Seventeen trials of a nanobody against acetate CoA-transferase YdiF

The target is acetate CoA-transferase YdiF from Clostridiales bacterium; the sequence shown may be one domain of it.

Target sequence: MAQQFDFYDGGGIKTCFMGGYEVDRYGNVNAHVVNKRFAGIGGFANITTATPNVVFCMTFTAIGLAAERNDGGIKIAHEGKTPKFKPEIEAISFSAKHARLRGQRVLYVTERCVFELGEQGLELMEVYPGIDLNRDILERLDFMPGIRPGIE

Starting nanobody, with residues counted straight along the chain: QVQLVESGGRLVQTGGSLRLSCAASGDTFSIFLMGWFRQAPGKEREFVAAILWGGGTTYYADSVAGRFTISRDNAKNTVALQMNSLKPEDTAIYYCAALVINPDFGYYQYWGQGTQVTVSS

The two are predicted to dock like this:
């Protein structure tokens, strides 16, 4: 199930923000892309192929996920039943291979961590305060992502 | 529900500086990013700046890059926009926005009521 949302980078087409349904270890995305028409651009364009920076926003898991935020950071009160980051996805609306060929920077922002598209696929670049790398991220994946040094 | 309240808009001279603030309240735990948009009379609302709530990565429209700085205070659930070297073209109503993603109920954008910034010659 996907919901449309409106978000766009005004001025120039440098960064787009989108929702994602699922992502695989290679960085491919099954996404629902909703773009508002930019003033002065003319017709509607596929903004994901036209921007140097693409940011996918999605939860790490779905179905029952409950998280809390306090002074100590983020706590997963109830873990979602359904993973949204998988070893491989079938329906690809955004190709990691083509994004690398276009020289795009791609981020995958969740409630608990941020991945970036690297040469080998997903690289974990940030773990939010309060989140345990092993319990809340790595143990929830059926694949091993790249991990940036000093991540914790 | 998330509620956003902007403050700080006023009249300033060309070349001046101004700091806007936006406080978020309510169910803020699912905020993914916050940002600023603006709308001049007779124009469509346009993106100004955004900041990722968890990590602090920032994004700017070309028209404000180098002049505006977005920042956040997660303890206070506030985001600020420091605007320097203001130009008449920056005159607009500035809106705070938040993107909230709930895995069970979807994706939501919340908007503040706006704060007027006027840059005179």

The structures and outcomes below are all computed: each result is a predicted shift in binding, and none has been measured.

1. What happens to the starting design, the first running best, with F to S at position 29, in CDR1?
Result: The change is predicted to be neutral, so F29 stays. In the running best, the F29 ring lies against the target's A67 and E68. Serine gives up both contacts, but its backbone forms a hydrogen bond to the target's R69. That bond may make up for the lost hydrophobic contact.

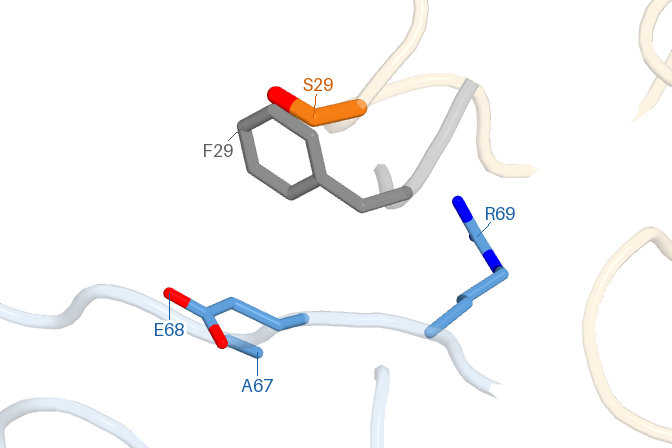
Close-up of F to S at position 29, with the old side chain in gray, the new one in orange and the target's A67, E68 and R69 in blue. Throughout, dashed lines are the polar contacts of just the one model drawn; the text counts only contacts that most of the models share.

2. What do F to L at position 32, in CDR1, and G to V at position 54, in CDR2, do together?
Result: This mutant is predicted to be deleterious, and the running best is unchanged. F32 touches the target's M58, T59, V109, T110 and E111, while L32 reaches only C57 and T110. V54 gains a firmer contact with the target's Y128. The nanobody also shifts on the target, and D104 loses a hydrogen bond to the backbone of G64. Leucine's smaller, non-aromatic side chain may cover too little here, but the two changes cannot be separated.

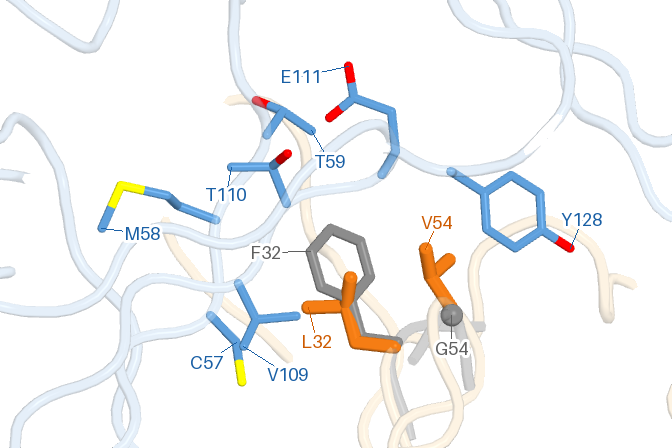
Close-up of F to L at position 32 and G to V at position 54, with the target's C57, M58, T59, V109, T110, E111 and Y128.

3. Can a hydrophobic residue stand in for an acidic one, with D to L at position 104, in CDR3?
Result: No gain here: the change is predicted to be deleterious, and D104 stays. The aspartate side chain hydrogen-bonds to the backbone of the target's I63 and G64. L104 still touches I63 but has lost both bonds, as its side chain cannot form them, which probably explains much of the result. The binding position shifts too, and the nanobody's Y107 loses its hydrogen bond to the backbone of G20.

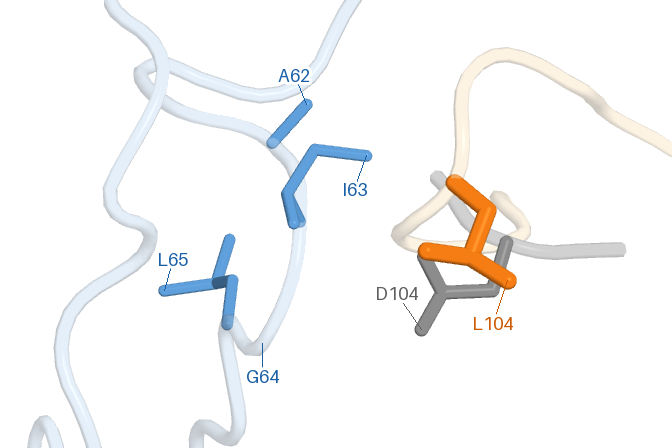
Close-up of D to L at position 104, with the target's A62, I63, G64 and L65.

4. What does a much larger side chain do with T to W at position 57, in CDR2?
Result: The mutant is predicted to be beneficial and becomes the running best, so W57 is carried forward. T57 makes no steady contact with the target. W57 lies against the target's R105 and L107 and hydrogen-bonds to E126. The likely reason is size: the large aromatic side chain reaches a surface that threonine leaves uncovered.

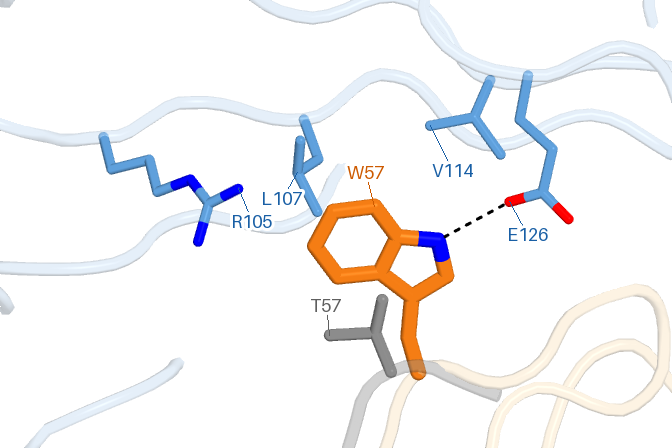
Close-up of T to W at position 57, with the target's R105, L107, V114 and E126.

5. Does trimming a hydrophobic side chain matter, with L to V at position 33, in CDR1?
Result: It is predicted to be beneficial, and V33 joins W57 in the running best. Both leucine and valine touch the target's F7 and F17, so the contacts at this position do not explain the gain. Elsewhere, the nanobody's W53 picks up the target's Y128 and W57 picks up M125, while R72 comes near the like-charged R69. The slightly smaller valine may simply fit better beside the two target phenylalanines.

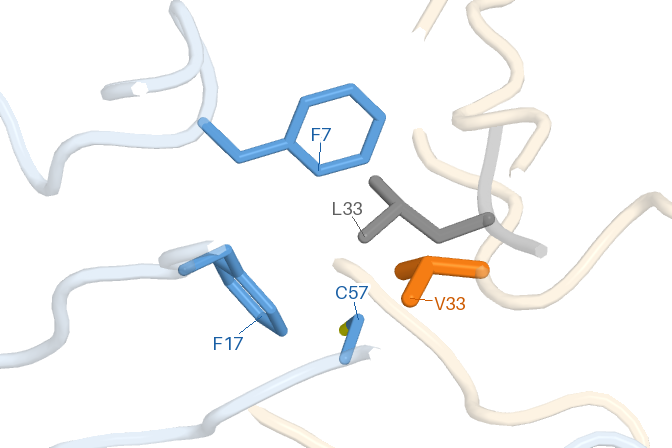
Close-up of L to V at position 33, with the target's F7, F17 and C57.

6. What follows from P to L at position 103, in CDR3?
Result: A deleterious effect is predicted, and P103 is kept. The proline touches the target's T59 and L65, whereas L103 keeps only L65. Further away, A50 loses F7 and A75 loses D71, though D62 also moves away from the like-charged D9. The lost contact with T59 may contribute, since leucine's extra bulk brings no new contact in return.

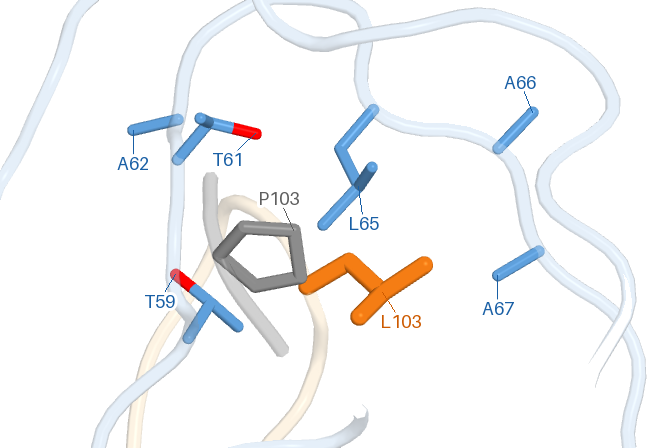
Close-up of P to L at position 103, with the target's T59, T61, A62, L65, A66 and A67.

7. How does the loop respond to I to P at position 101, in CDR3?
Result: The mutant is predicted to be deleterious, and I101 remains. I101 touches the target's C57 and M58, but P101 touches only M58. The nanobody shifts: Q109 gains a hydrogen bond to the backbone of F5 and W111 also meets F5, while F47 loses Y8 and D9, and A50 loses F7. Proline's compact, rigid ring is probably a poorer filler beside C57 than isoleucine.

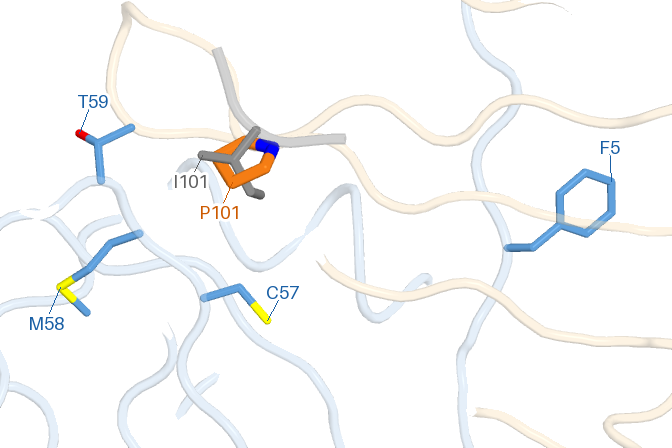
Close-up of I to P at position 101, with the target's C57, M58, T59 and F5.

8. What if F to M at position 29, in CDR1, is paired with A to F at position 50, in CDR2?
Result: Together they are predicted to be strongly deleterious, and neither is kept. M29 touches the target's A67, E68 and R69, and F50 meets the same F7 and F17 as A50 did, so side-chain contact is not what is missing. However, the backbones of T28, F29 and I31 all lose hydrogen bonds to R69. The much bulkier F50 may disturb the fit, though the pair does not show which change is responsible.

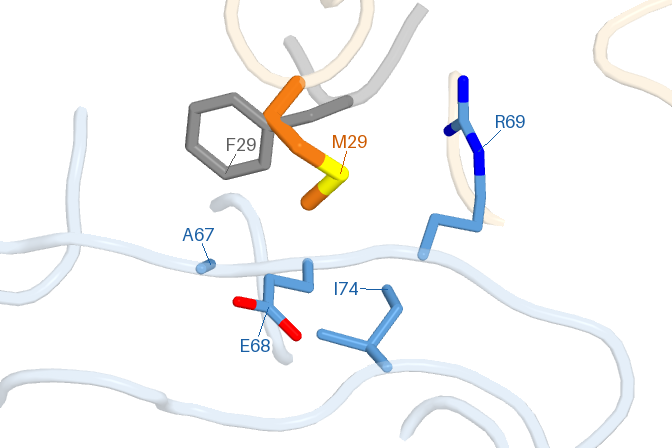
Close-up of F to M at position 29, with the target's A67, E68, R69 and I74.

9. What do Y to F at position 59, in CDR2, and I to V at position 101, in CDR3, do together?
Result: The pair is predicted to be beneficial, and both F59 and V101 are carried forward. Y59 touches the target's T15, F17 and V55; F59 keeps these and adds L107. V101 holds the same C57 and M58 as I101. A few contacts made by F47 and A50 disappear. Losing tyrosine's polar hydroxyl may suit these mostly hydrophobic neighbors, but the credit cannot be divided between the two changes.

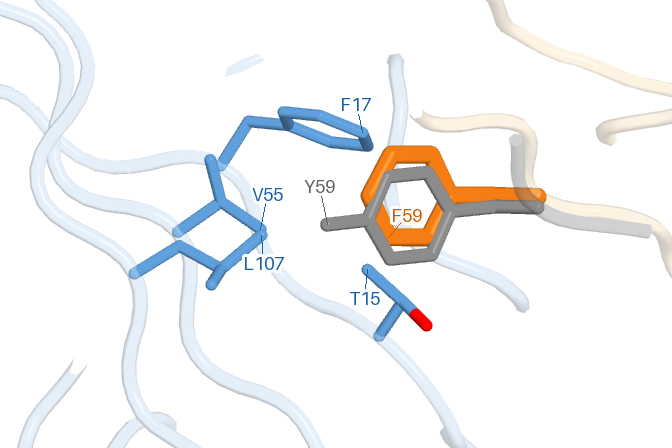
Close-up of Y to F at position 59, with the target's T15, F17, V55 and L107.

10. Can a charged side chain replace an aromatic one, with Y to R at position 107, in CDR3?
Result: The swap is predicted to be neutral, and Y107 stays. The tyrosine touches the target's G19 and C57, and its side chain hydrogen-bonds to the backbone of G20 and C57. R107 touches M18 and G19 instead and hydrogen-bonds to the target's N35. One set of polar and packing contacts seems to be exchanged for another of similar worth.

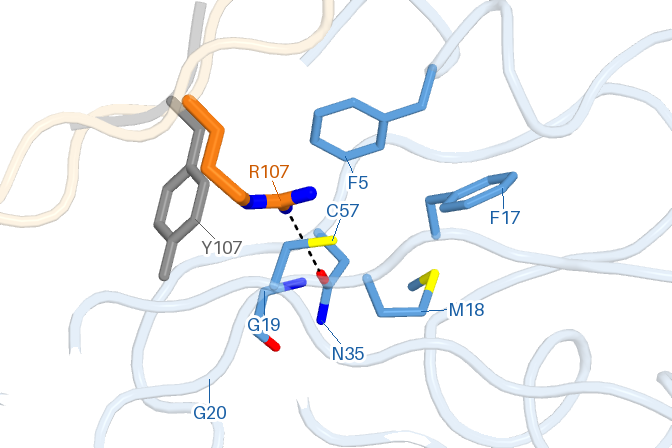
Close-up of Y to R at position 107, with the target's F5, F17, M18, G19, G20, N35 and C57.

11. Now that the running best has changed, what does F to T at position 29, in CDR1, do?
Result: Little, it seems: the mutant is predicted to be neutral, and F29 remains. F29 rests on the target's A67 and R69, while T29 has only a slight contact with R69. W53 also loses the target's I74, but R72 is no longer close to the like-charged R69. That eased repulsion may offset some of the lost contact.

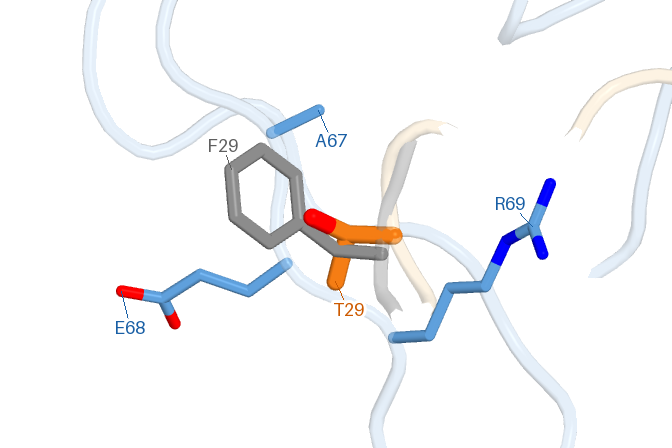
Close-up of F to T at position 29, with the target's A67, E68 and R69.

12. Does polarity suit CDR3 here, with V to S at position 101?
Result: The change is predicted to be strongly deleterious, and V101 stays. V101 touches the target's C57 and M58. S101 keeps C57, even adding a hydrogen bond to its backbone, but loses M58. A small polar side chain is probably a poor substitute for a hydrophobic one here, and the new hydrogen bond does not appear to compensate.

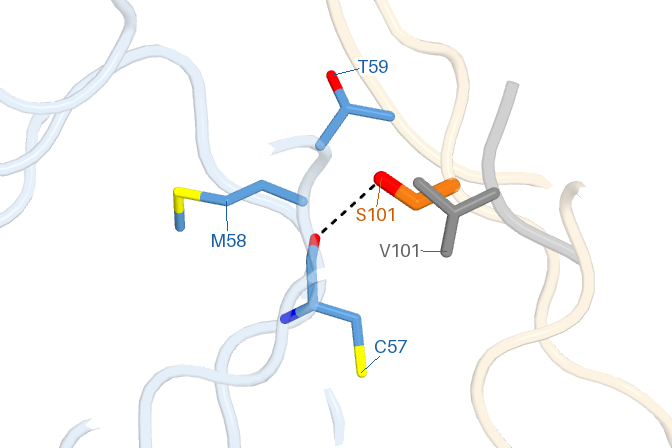
Close-up of V to S at position 101, with the target's C57, M58 and T59.

13. Does the branching of the side chain matter, with L to I at position 52, in CDR2?
Result: A neutral effect is predicted, so L52 is kept. Both residues touch the target's V109. Nearby, F29 gains the target's I74 while W53 loses it. Leucine and isoleucine are equal in size and both hydrophobic, which probably explains why so little changes.

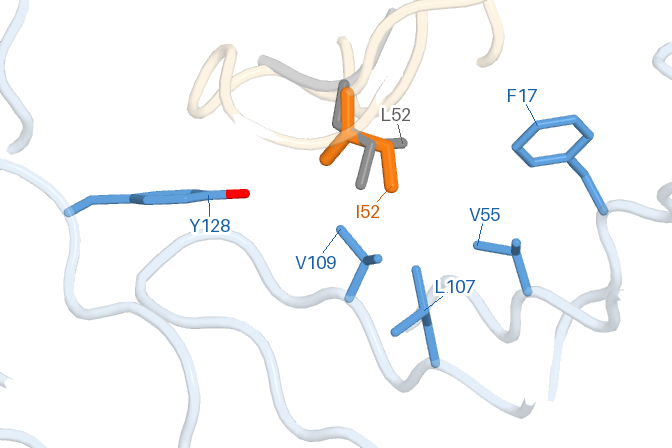
Close-up of L to I at position 52, with the target's F17, V55, L107, V109 and Y128.

14. What happens with F to L at position 59, in CDR2, and A to I at position 98, in CDR3?
Result: This mutant is predicted to be strongly deleterious, and the running best stands. F59 touches the target's T15, F17, V55 and L107, but L59 keeps only a faint contact with T15. A98 has a slight contact with F7, and I98 has none that lasts. The nanobody also shifts on the target. Losing the aromatic ring at position 59 is a plausible cause, although A98I may share the blame.

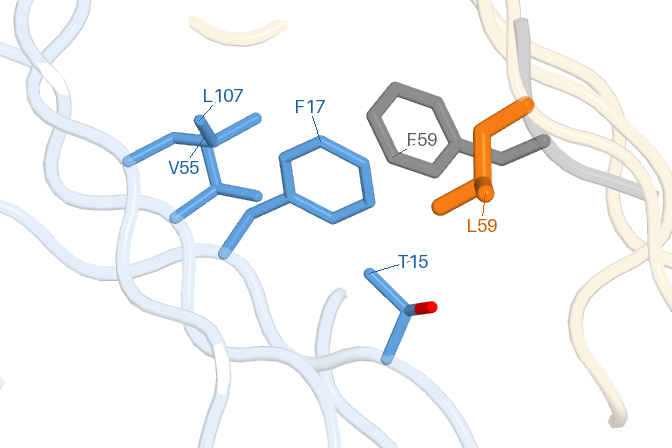
Close-up of F to L at position 59, with the target's T15, F17, V55 and L107.

15. What does an added hydroxyl do, with F to Y at position 105, in CDR3?
Result: The mutant is predicted to be neutral, and F105 stays. F105 has no steady contact with the target, while Y105 touches Y21, A62 and K84. At the same time, Y107 loses its hydrogen bond to the backbone of C57. The gain at one position may be cancelled by the loss at the other.

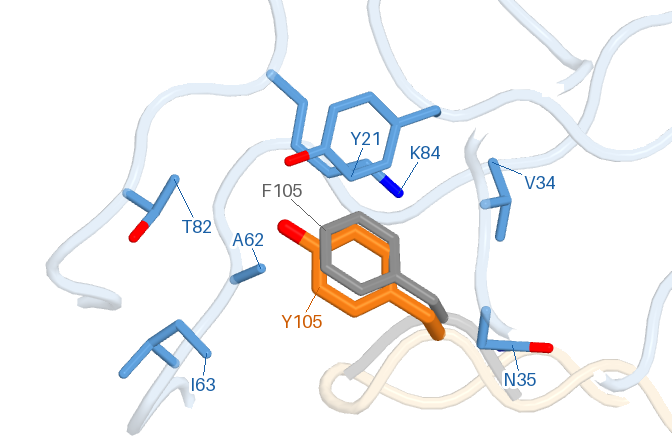
Close-up of F to Y at position 105, with the target's Y21, V34, N35, A62, I63, T82 and K84.

16. What do F to H at position 59, in CDR2, and L to W at position 99, in CDR3, do together?
Result: A strongly deleterious effect is predicted, and neither change is kept. H59 hydrogen-bonds to the target's T15 and N53 but loses F17, V55 and L107. W99 touches F17 in place of F7 and C57. The nanobody shifts, and W57 loses R105, V114 and its hydrogen bond to E126. Histidine's polarity probably suits the hydrophobic patch poorly, but the share due to W99 is unknown.

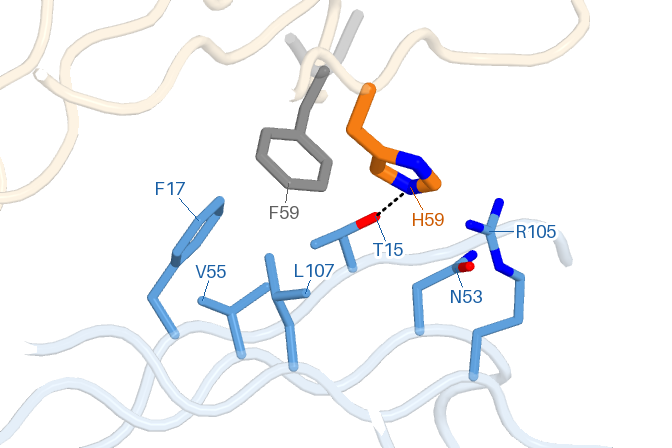
Close-up of F to H at position 59, with the target's T15, F17, N53, V55, R105 and L107.

17. And an aromatic residue on its own, with L to Y at position 99, in CDR3?
Result: It is predicted to be deleterious, and L99 stays. L99 touches the target's F7 and C57. Y99 touches F5 and C57, and its side chain hydrogen-bonds to the backbone of G19. Against that, W57 loses R105, Y107 loses its hydrogen bond to the backbone of C57, and the backbone of T28 loses its bond to R69. The larger tyrosine may unsettle these neighbors.

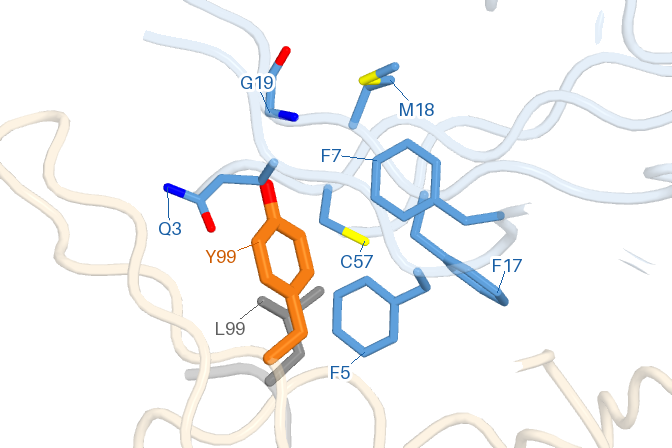
Close-up of L to Y at position 99, with the target's Q3, F5, F7, F17, M18, G19 and C57.

The overall best is the mutant from the ninth trial, with V33, W57, F59 and V101. It is predicted to be far better than the starting design.

Final nanobody: QVQLVESGGRLVQTGGSLRLSCAASGDTFSIFVMGWFRQAPGKEREFVAAILWGGGWTFYADSVAGRFTISRDNAKNTVALQMNSLKPEDTAIYYCAALVVNPDFGYYQYWGQGTQVTVSS

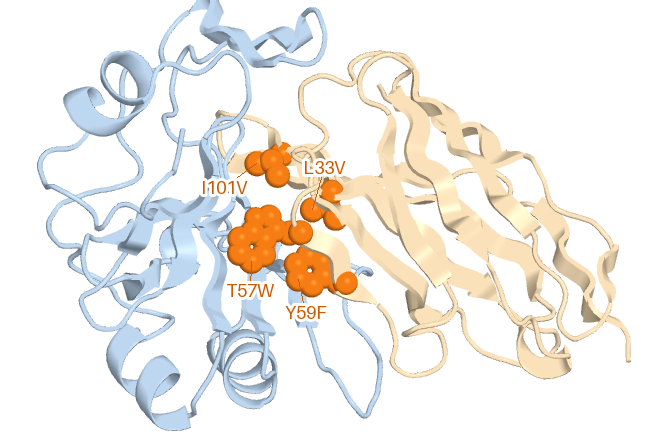
The whole final complex, with the target in pale blue, the nanobody in pale orange and the changed side chains at positions 33, 57, 59 and 101 as orange spheres.

What does this target want from a binder? The predictions favor a mainly hydrophobic surface with a few well-placed polar contacts. In the nanobody's CDR2, a large aromatic residue at position 57 suits the target's R105, L107 and E126. At position 59, phenylalanine covers F17, V55 and L107; leucine and histidine both fare badly there, though each came with a second change.

In CDR1, a compact hydrophobic residue at position 33 suits F7 and F17. Position 32 probably wants its phenylalanine, but that evidence is also from a pair. Position 29 is more forgiving, since serine and threonine both come out neutral.

In CDR3, position 101 favors a branched hydrophobic side chain, valine or isoleucine, against C57 and M58, and both proline and serine are predicted to hurt. Leucine suits position 99 better than tyrosine, proline suits position 103 better than leucine, and aspartate at position 104 is worth keeping for its hydrogen bonds to the backbone of I63 and G64. Positions 52, 105 and 107 tolerate the single swaps tried.

The predictions advise against putting polar groups into the hydrophobic patches, removing the aspartate at 104, or counting a new hydrogen bond as a gain when hydrophobic contact is lost to make it.